Designing a nanobody against Traf5

The target is Traf5 from Percomorphaceae: SAAEALREHLGTLEEKMKRHSGLLDIHATQLRTHSEHLQELEATSNDGKLIWKIEDFRNKRESEVKGHPPCLSSVPFHTGPCGYKMASKVYLNGDGEGRGTHLSLYVVLMVGDFDALLPWPFRQTVALSVLDQSGAGNHQSLSFKPDLTSKSFQRPTDEKAGNVAVGFSCFIPLIKLEEPQNATYVKEDTMFVKVKVDMVGLEQLLE

The starting nanobody, numbered sequentially along its chain: DVQLQASGGGSVQAGGSLRLSCVASQNLLIFNSLGWYRQVPGSQRERVALITNDLTYYAGSVEGRFTISRDNAKNSIYLQMNNLKPEDSAVYYCRASGPTAYWGQGTQVTVSS

In silico complex, binder last:
């Protein structure tokens, strides 16, 4: 009958709508994944220097006070095209000794594609900075030379987490980040972290 | 390698005072952070006082009673503890770090009622 044919046609259209809805979900997920990858590529570097822009600072710090997430991680960066792969971690409400009183700032050595060709343990001096946005050039900076006996600087084996993070649990007092008349380091709810790896003594394999 | 030697602990009546000392085997200027911690058996180690970046920090329970200080010429870190209470009884540890952390062996403080 005409009514049975119409019901069958409506059933077919409903199946098409369900399939298209599923494809839209898949494409939305793919677009989100690709957008995240593009942001990582735009933010990363291959020259041993990273400038990490941290926006929405107040909300992110409030989330860390509540404990989720416990810290923020940068995109990975490299000390050269075939160099060490590294990332930075920041605790906006502090970690360990600095919990609740200081910002904590670390680097992590990550498993890199060229690790077999690089010297181990990692021995390059690392400088970490929170940048002064007032124009006065008074960046908060601390540096360290690796302790060659520390597992933090051995060739990493954990492909997800990398090595144990290393750096400064008491990098800068939180009071210096929160003072209204001294909005030097957090300006327009944004803070900049810089990591610089000293390249002295490291040979470039592409030369 | 860095070694820290803590001393100055002992027994004292409530309301009394003690001064803890910690001598480092190297120049204190190589450290980012200097502090004192305490631990009662069965509890986690608690931060008592900290010096970092020209500022001092104290646990709420000791603020106004304890003073942390340093003497760079003597490679020494001090904790002046005044108006001591029985709840201040613990093993006290000094700590120096940046980025590697070093701990003293601890010194016992016991405060009697």

Every structure and outcome here comes from computation, not from measurement.

Is binding lost with the binder edits L to Q at position 50 and S to R at position 97? Yes, predicted binding declines sharply. L50 rests against the target's E97, and the binder's S97 hydrogen bonds to it. Arginine could complement that acid but may be too long here. The variant has no reliable pose, so the starting sequence remains the working design.

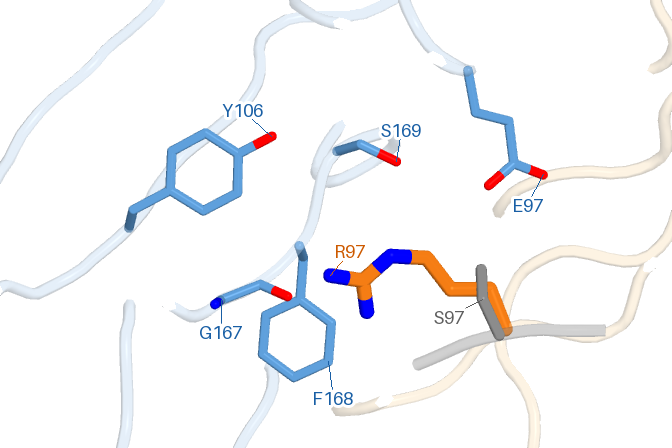
S to R at position 97 near target E97, Y106 and F168, with the old side chain gray, the new one orange and the target blue. In every panel, a dashed line is a polar contact in that particular model; some don't hold up in repeat predictions, and the text doesn't count them.

Do N to I at position 32, S to L at position 33 and T to L at position 52 make a weaker binder? Yes, a much weaker one is predicted. N32 contacts the target's L142 and F168, while S33 hydrogen bonds to its E97 and T52 to its C170 backbone. Leucine side chains cannot make those bonds, which may be why no clear pose emerges.

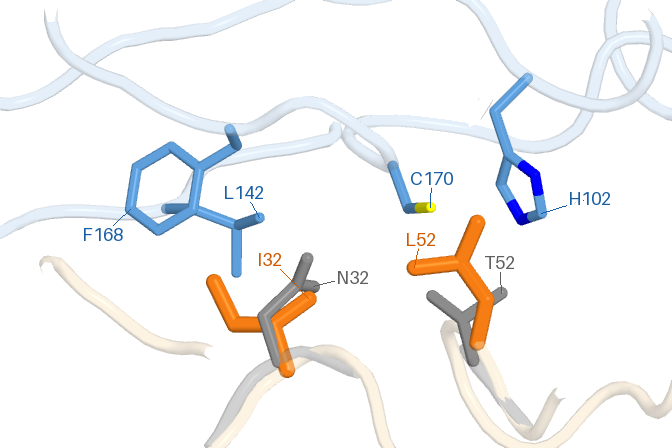
The edits at 32 and 52, with target H102, L142, F168 and C170.

Which way do Y to F at position 57 and T to Q at position 100 shift affinity? Upward; predicted affinity rises, and this becomes the working design. F57 keeps the ring against the target's H102 and adds contact with its P173. T100 only grazes the target's D147, whereas the longer Q100 hydrogen bonds to it. Meanwhile, T52 trades its bond to the target's C170 for one to H102, N53 loses its bond to the target's F171, and P99 leaves the target's V166. Either edit could supply the gain.

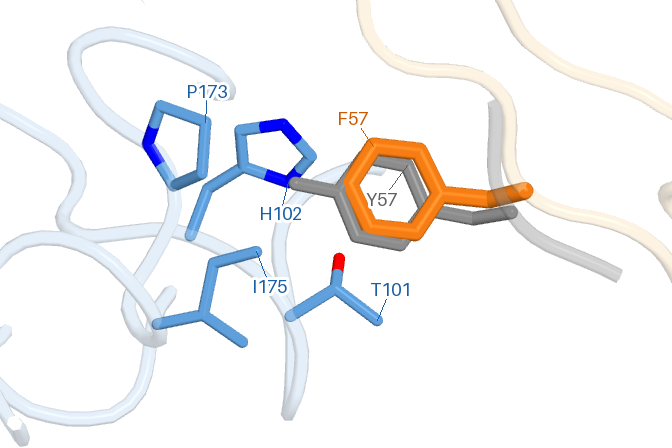
Y to F at position 57, with target H102 and P173.

Would N to Y at position 32, L to F at position 50 and F to R at position 57 make the binder better? Probably not; it looks far worse in the model. In the working design, N32 hydrogen bonds to the target's C170 backbone. Two new rings may crowd the interface, while arginine puts a charge beside the target's H102 and P173. No pose is convincing, and the edits are dropped.

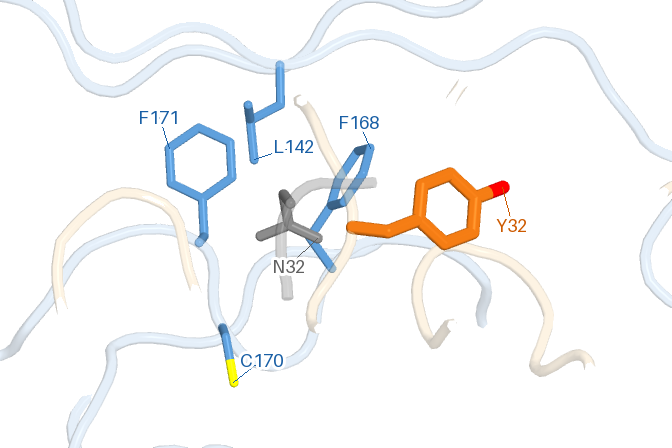
N to Y at position 32, with target L142, F168 and C170.

Do N to I at position 32 and G to L at position 98 do anything to binding? Yes, they are predicted to weaken it greatly. G98 skims the target's G167 and F168, where leucine may lack room, and isoleucine cannot reproduce the N32 side chain's hydrogen bonding. Without a dependable pose, the cause stays open.

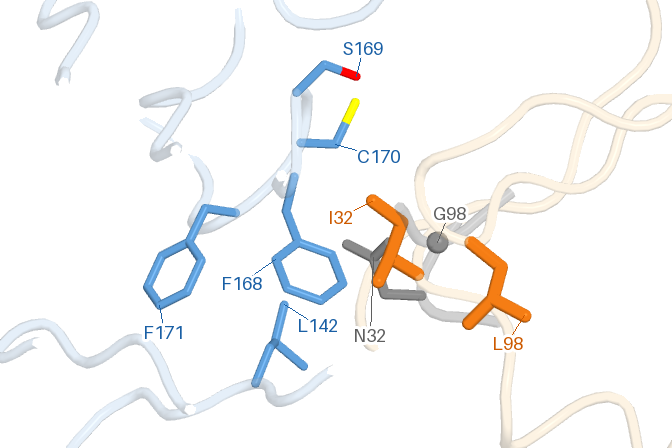
The edits at 32 and 98, with target L142, F168 and C170.

Might F to N at position 57, G to N at position 98 and P to F at position 99 make a weaker binder? Yes, far weaker by prediction, with no settled pose. Asparagine removes the ring lying against the target's H102 and P173. P99 nestles against the target's F144 and F168, and enlarging both it and G98 may overfill that space.

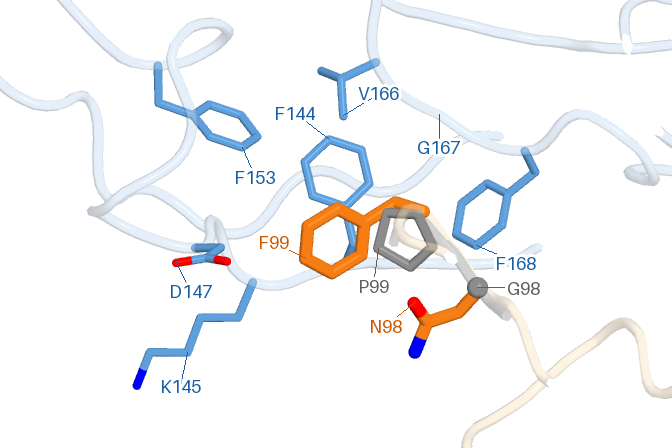
The edits at 98 and 99, with target F144, G167 and F168.

Is binding lost with N to V at position 32 and T to W at position 52? Yes, modelled binding falls steeply. Both original residues make hydrogen bonds, N32 to the target's C170 and T52 to its H102. The replacements offer more nonpolar surface, but no trustworthy pose shows how it would fit. The working design stands.

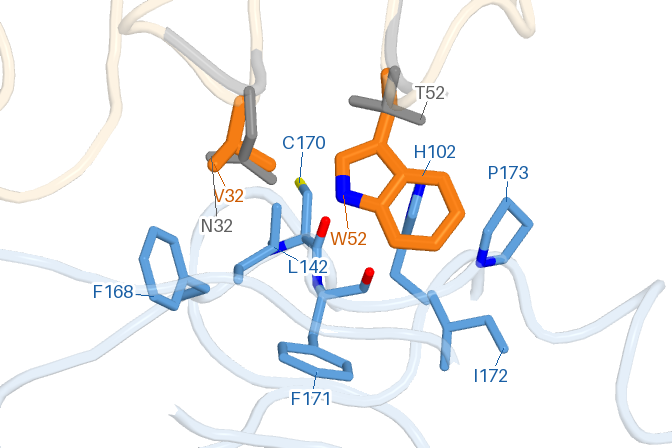
The edits at 32 and 52, with target H102, L142, C170 and P173.

Do N to L at position 32, S to H at position 33 and Q to N at position 100 make a weaker binder? Yes, much weaker in the prediction, and its placement is uncertain. Leucine removes the amide at 32, histidine adds bulk near the target's E97 and C170, and the shorter asparagine may fall short of the target's D147.

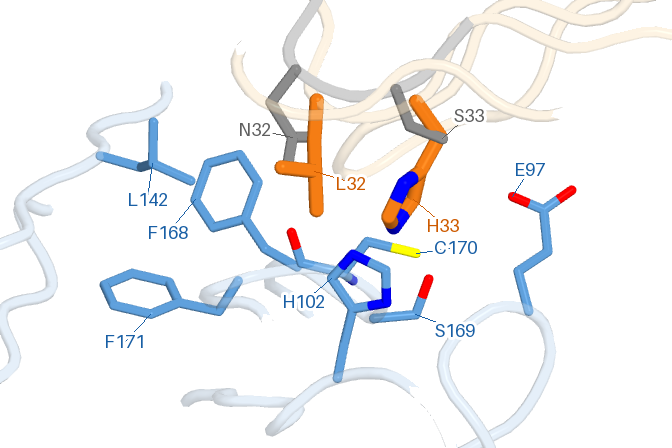
The edits at 32 and 33, with target E97, F168 and C170.

Which way do S to R at position 33, L to V at position 50 and P to L at position 99 move affinity? Downward; expected affinity drops a long way. S33 and L50 only brush the target's E97. Arginine might pair with that acid, but R95 already does, and leucine may fit the target's F144 and F168 less well than compact proline. No credible pose tests these ideas.

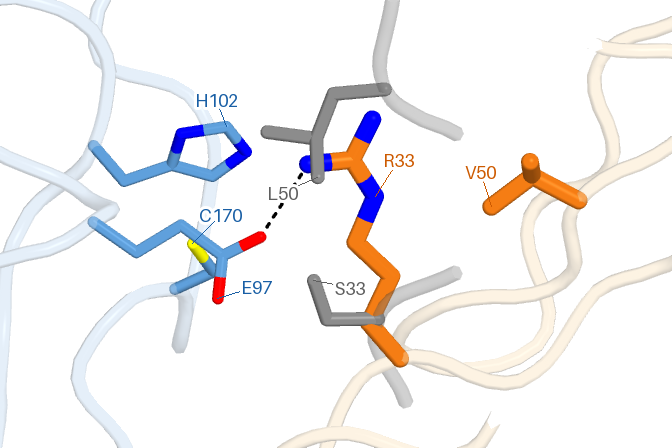
The edits at 33 and 50, with target E97, H102 and C170.

Would N to S at position 32 and R to K at position 95 improve the binder? Probably not; it is predicted to be worse. S32 still touches the target's L142 and F168 but loses the bond to its C170. K95 retains the salt bridge to the target's E97, and L55 gains contact with the target's K176. The lost bond or lysine's different geometry could matter. Neither edit is kept.

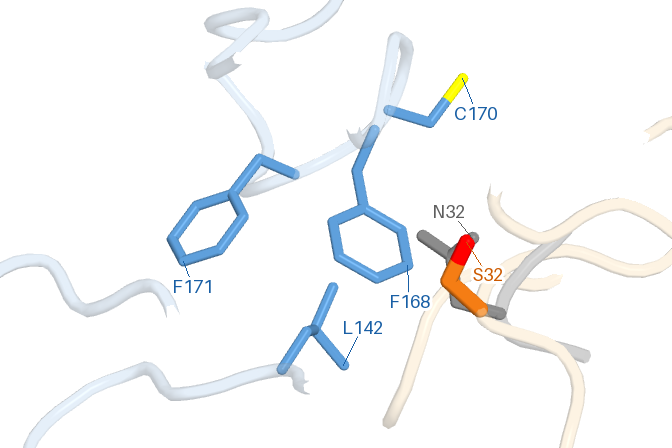
N to S at position 32, with target L142, F168 and C170.

Do N to E at position 32, R to Y at position 95 and P to M at position 99 affect binding at all? Yes, computed binding weakens drastically, leaving no clear pose. Tyrosine cannot form R95's salt bridge to the target's E97. Glutamate brings charge to the target's oily L142 and F168, and methionine replaces a rigid ring with a flexible chain.

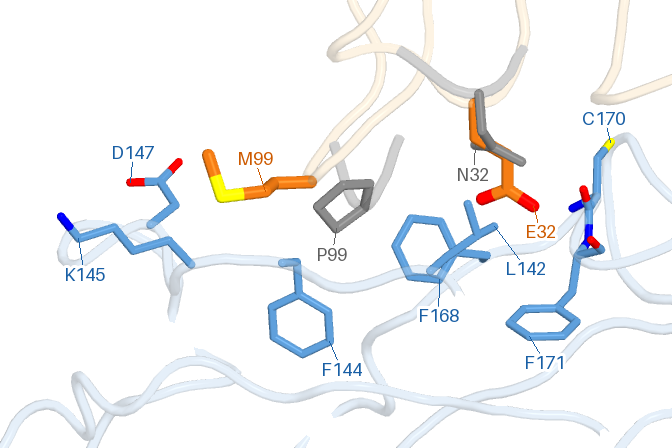
The edits at 32 and 99, with target L142, F144 and F168.

Could N to F at position 32 and F to E at position 57 leave a weaker binder? Yes, a far weaker one is expected. Phenylalanine may be too big beside the target's L142 and F168, while glutamate is a poor substitute for the ring against its H102 and P173. The model cannot place this variant reliably.

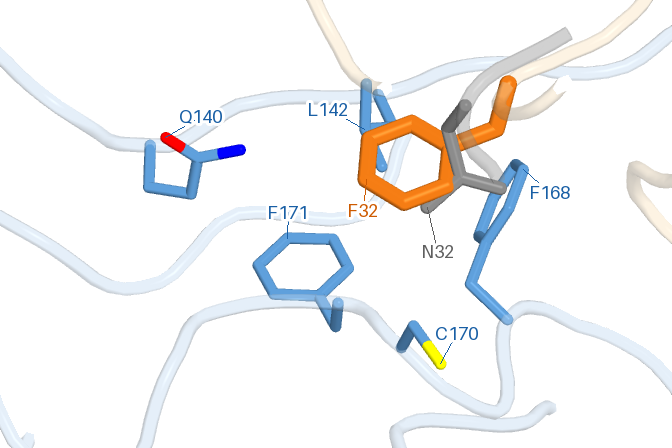
N to F at position 32, with target Q140, L142 and F168.

Is binding lost with S to T at position 33, T to W at position 52 and G to S at position 98? No, predicted binding improves, and all three enter the working design. T52 contacts only the target's H102 and C170. W52 also spreads across its Q140, F171, I172, P173 and K176, and hydrogen bonds to the C170 and F171 backbone. T33 settles against the target's C170, while S98 just grazes its F168. N53 and L55 lose their packing on the target's P173, and Q100 its hydrogen bond. Tryptophan's broad footprint is a plausible contributor, though no trial isolates it.

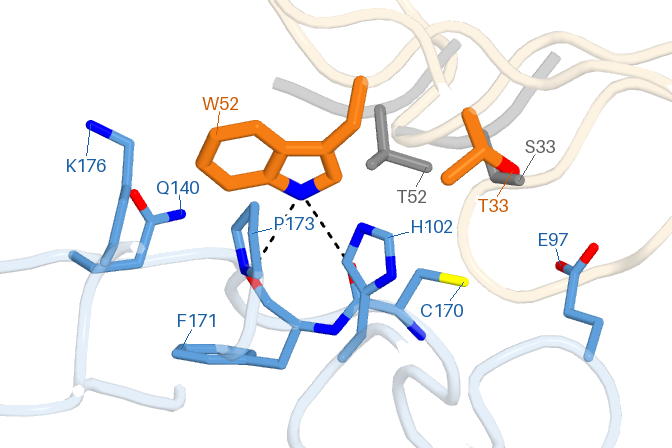
The edits at 33 and 52, with target H102, C170, F171 and P173.

Do N to I at position 32, W to Y at position 52 and R to K at position 95 make a weaker binder? Yes, predicted binding is much weaker, with no firm pose. Tyrosine may not span the target surface that W52 covers, and the other edits alter the partners of the target's C170 and E97.

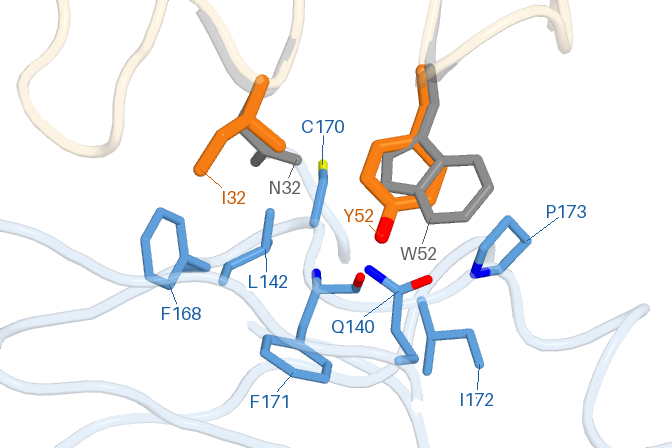
The edits at 32 and 52, with target L142, C170 and P173.

Where do L to W at position 55, F to N at position 57 and Q to R at position 100 send affinity? Downward; modelled affinity plunges. L55 and Q100 now make only glancing contacts, but larger residues there yield no convincing pose. Losing F57's ring against the target's H102 and P173 may contribute.

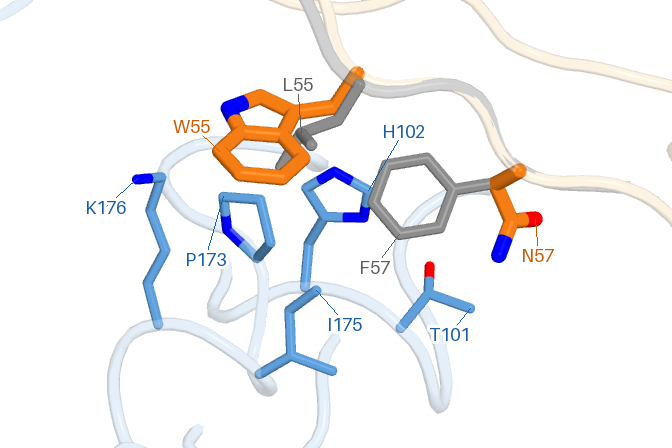
The edits at 55 and 57, with target H102, P173 and K176.

Would L to S at position 29, N to V at position 32 and P to A at position 99 make the binder better? Probably, yes; predicted binding strengthens, and this becomes the working design. Position 29 has no stable target contact either way. V32 keeps the target's L142 and F168 but gives up the bond to its C170, and A99 keeps its F144 and F168 but leaves G167. Q100 regains contact with the target's D147, while W52 loses its bond to the target's F171. These contacts do not readily explain the gain. V32 and W52 fared badly together earlier, so their surroundings evidently matter.

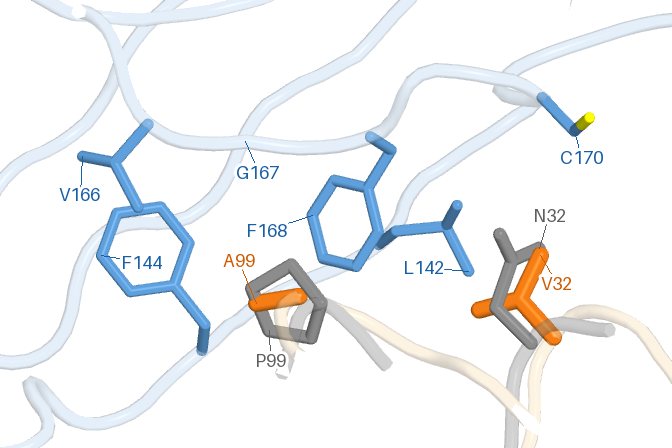
The edits at 32 and 99, with target L142, F144 and F168.

Do L to W at position 50, L to F at position 55 and A to G at position 99 do anything to binding? Yes, they are predicted to weaken it severely, and no pose holds up. Glycine removes the methyl group touching the target's F144 and F168, and the new rings may crowd their neighbor W52. The edits are discarded.

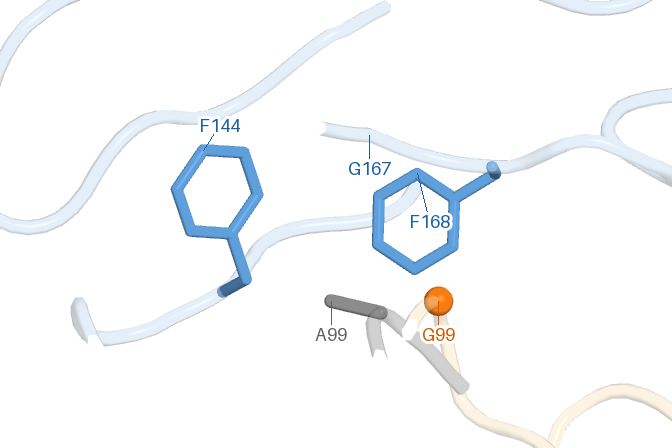
A to G at position 99, with target F144, G167 and F168.

The best design, predicted to bind far better than the start and with a confidently modelled interface, is: DVQLQASGGGSVQAGGSLRLSCVASQNLSIFVTLGWYRQVPGSQRERVALIWNDLTFYAGSVEGRFTISRDNAKNSIYLQMNNLKPEDSAVYYCRASSAQAYWGQGTQVTVSS

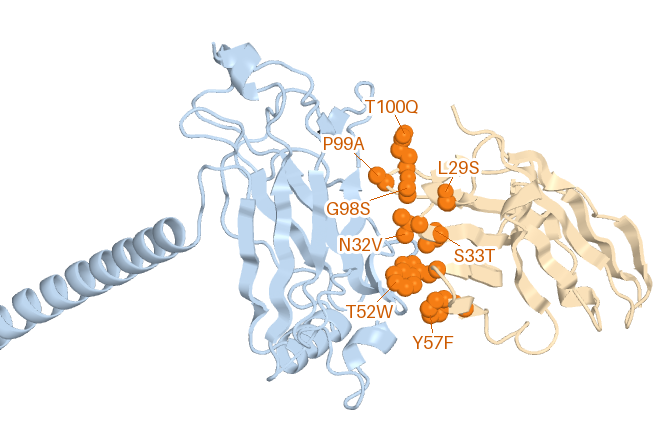
The final complex, with the target pale blue, the binder pale orange and the changed side chains as orange spheres.

The predictions favor large aromatics on one part of this target: the binder's W52 across the target's H102 and C170 to P173, with F57 against H102 and P173. On the target's L142, F144 and F168, they favor compact nonpolar side chains, the binder's V32 and A99. The target's E97 suits polar partners, taking a salt bridge from R95 and hydrogen bonds from T33, Y37 and R47. At the target's D147, the favored partner is the binder's Q100.

The predictions discourage aromatics or charge at binder position 32, bulky residues at 33, 98 and 99, rings at 50 and 55, and polar replacements for F57. Every trial combines edits, so these preferences are inferences about combinations, and each may depend on its neighbors.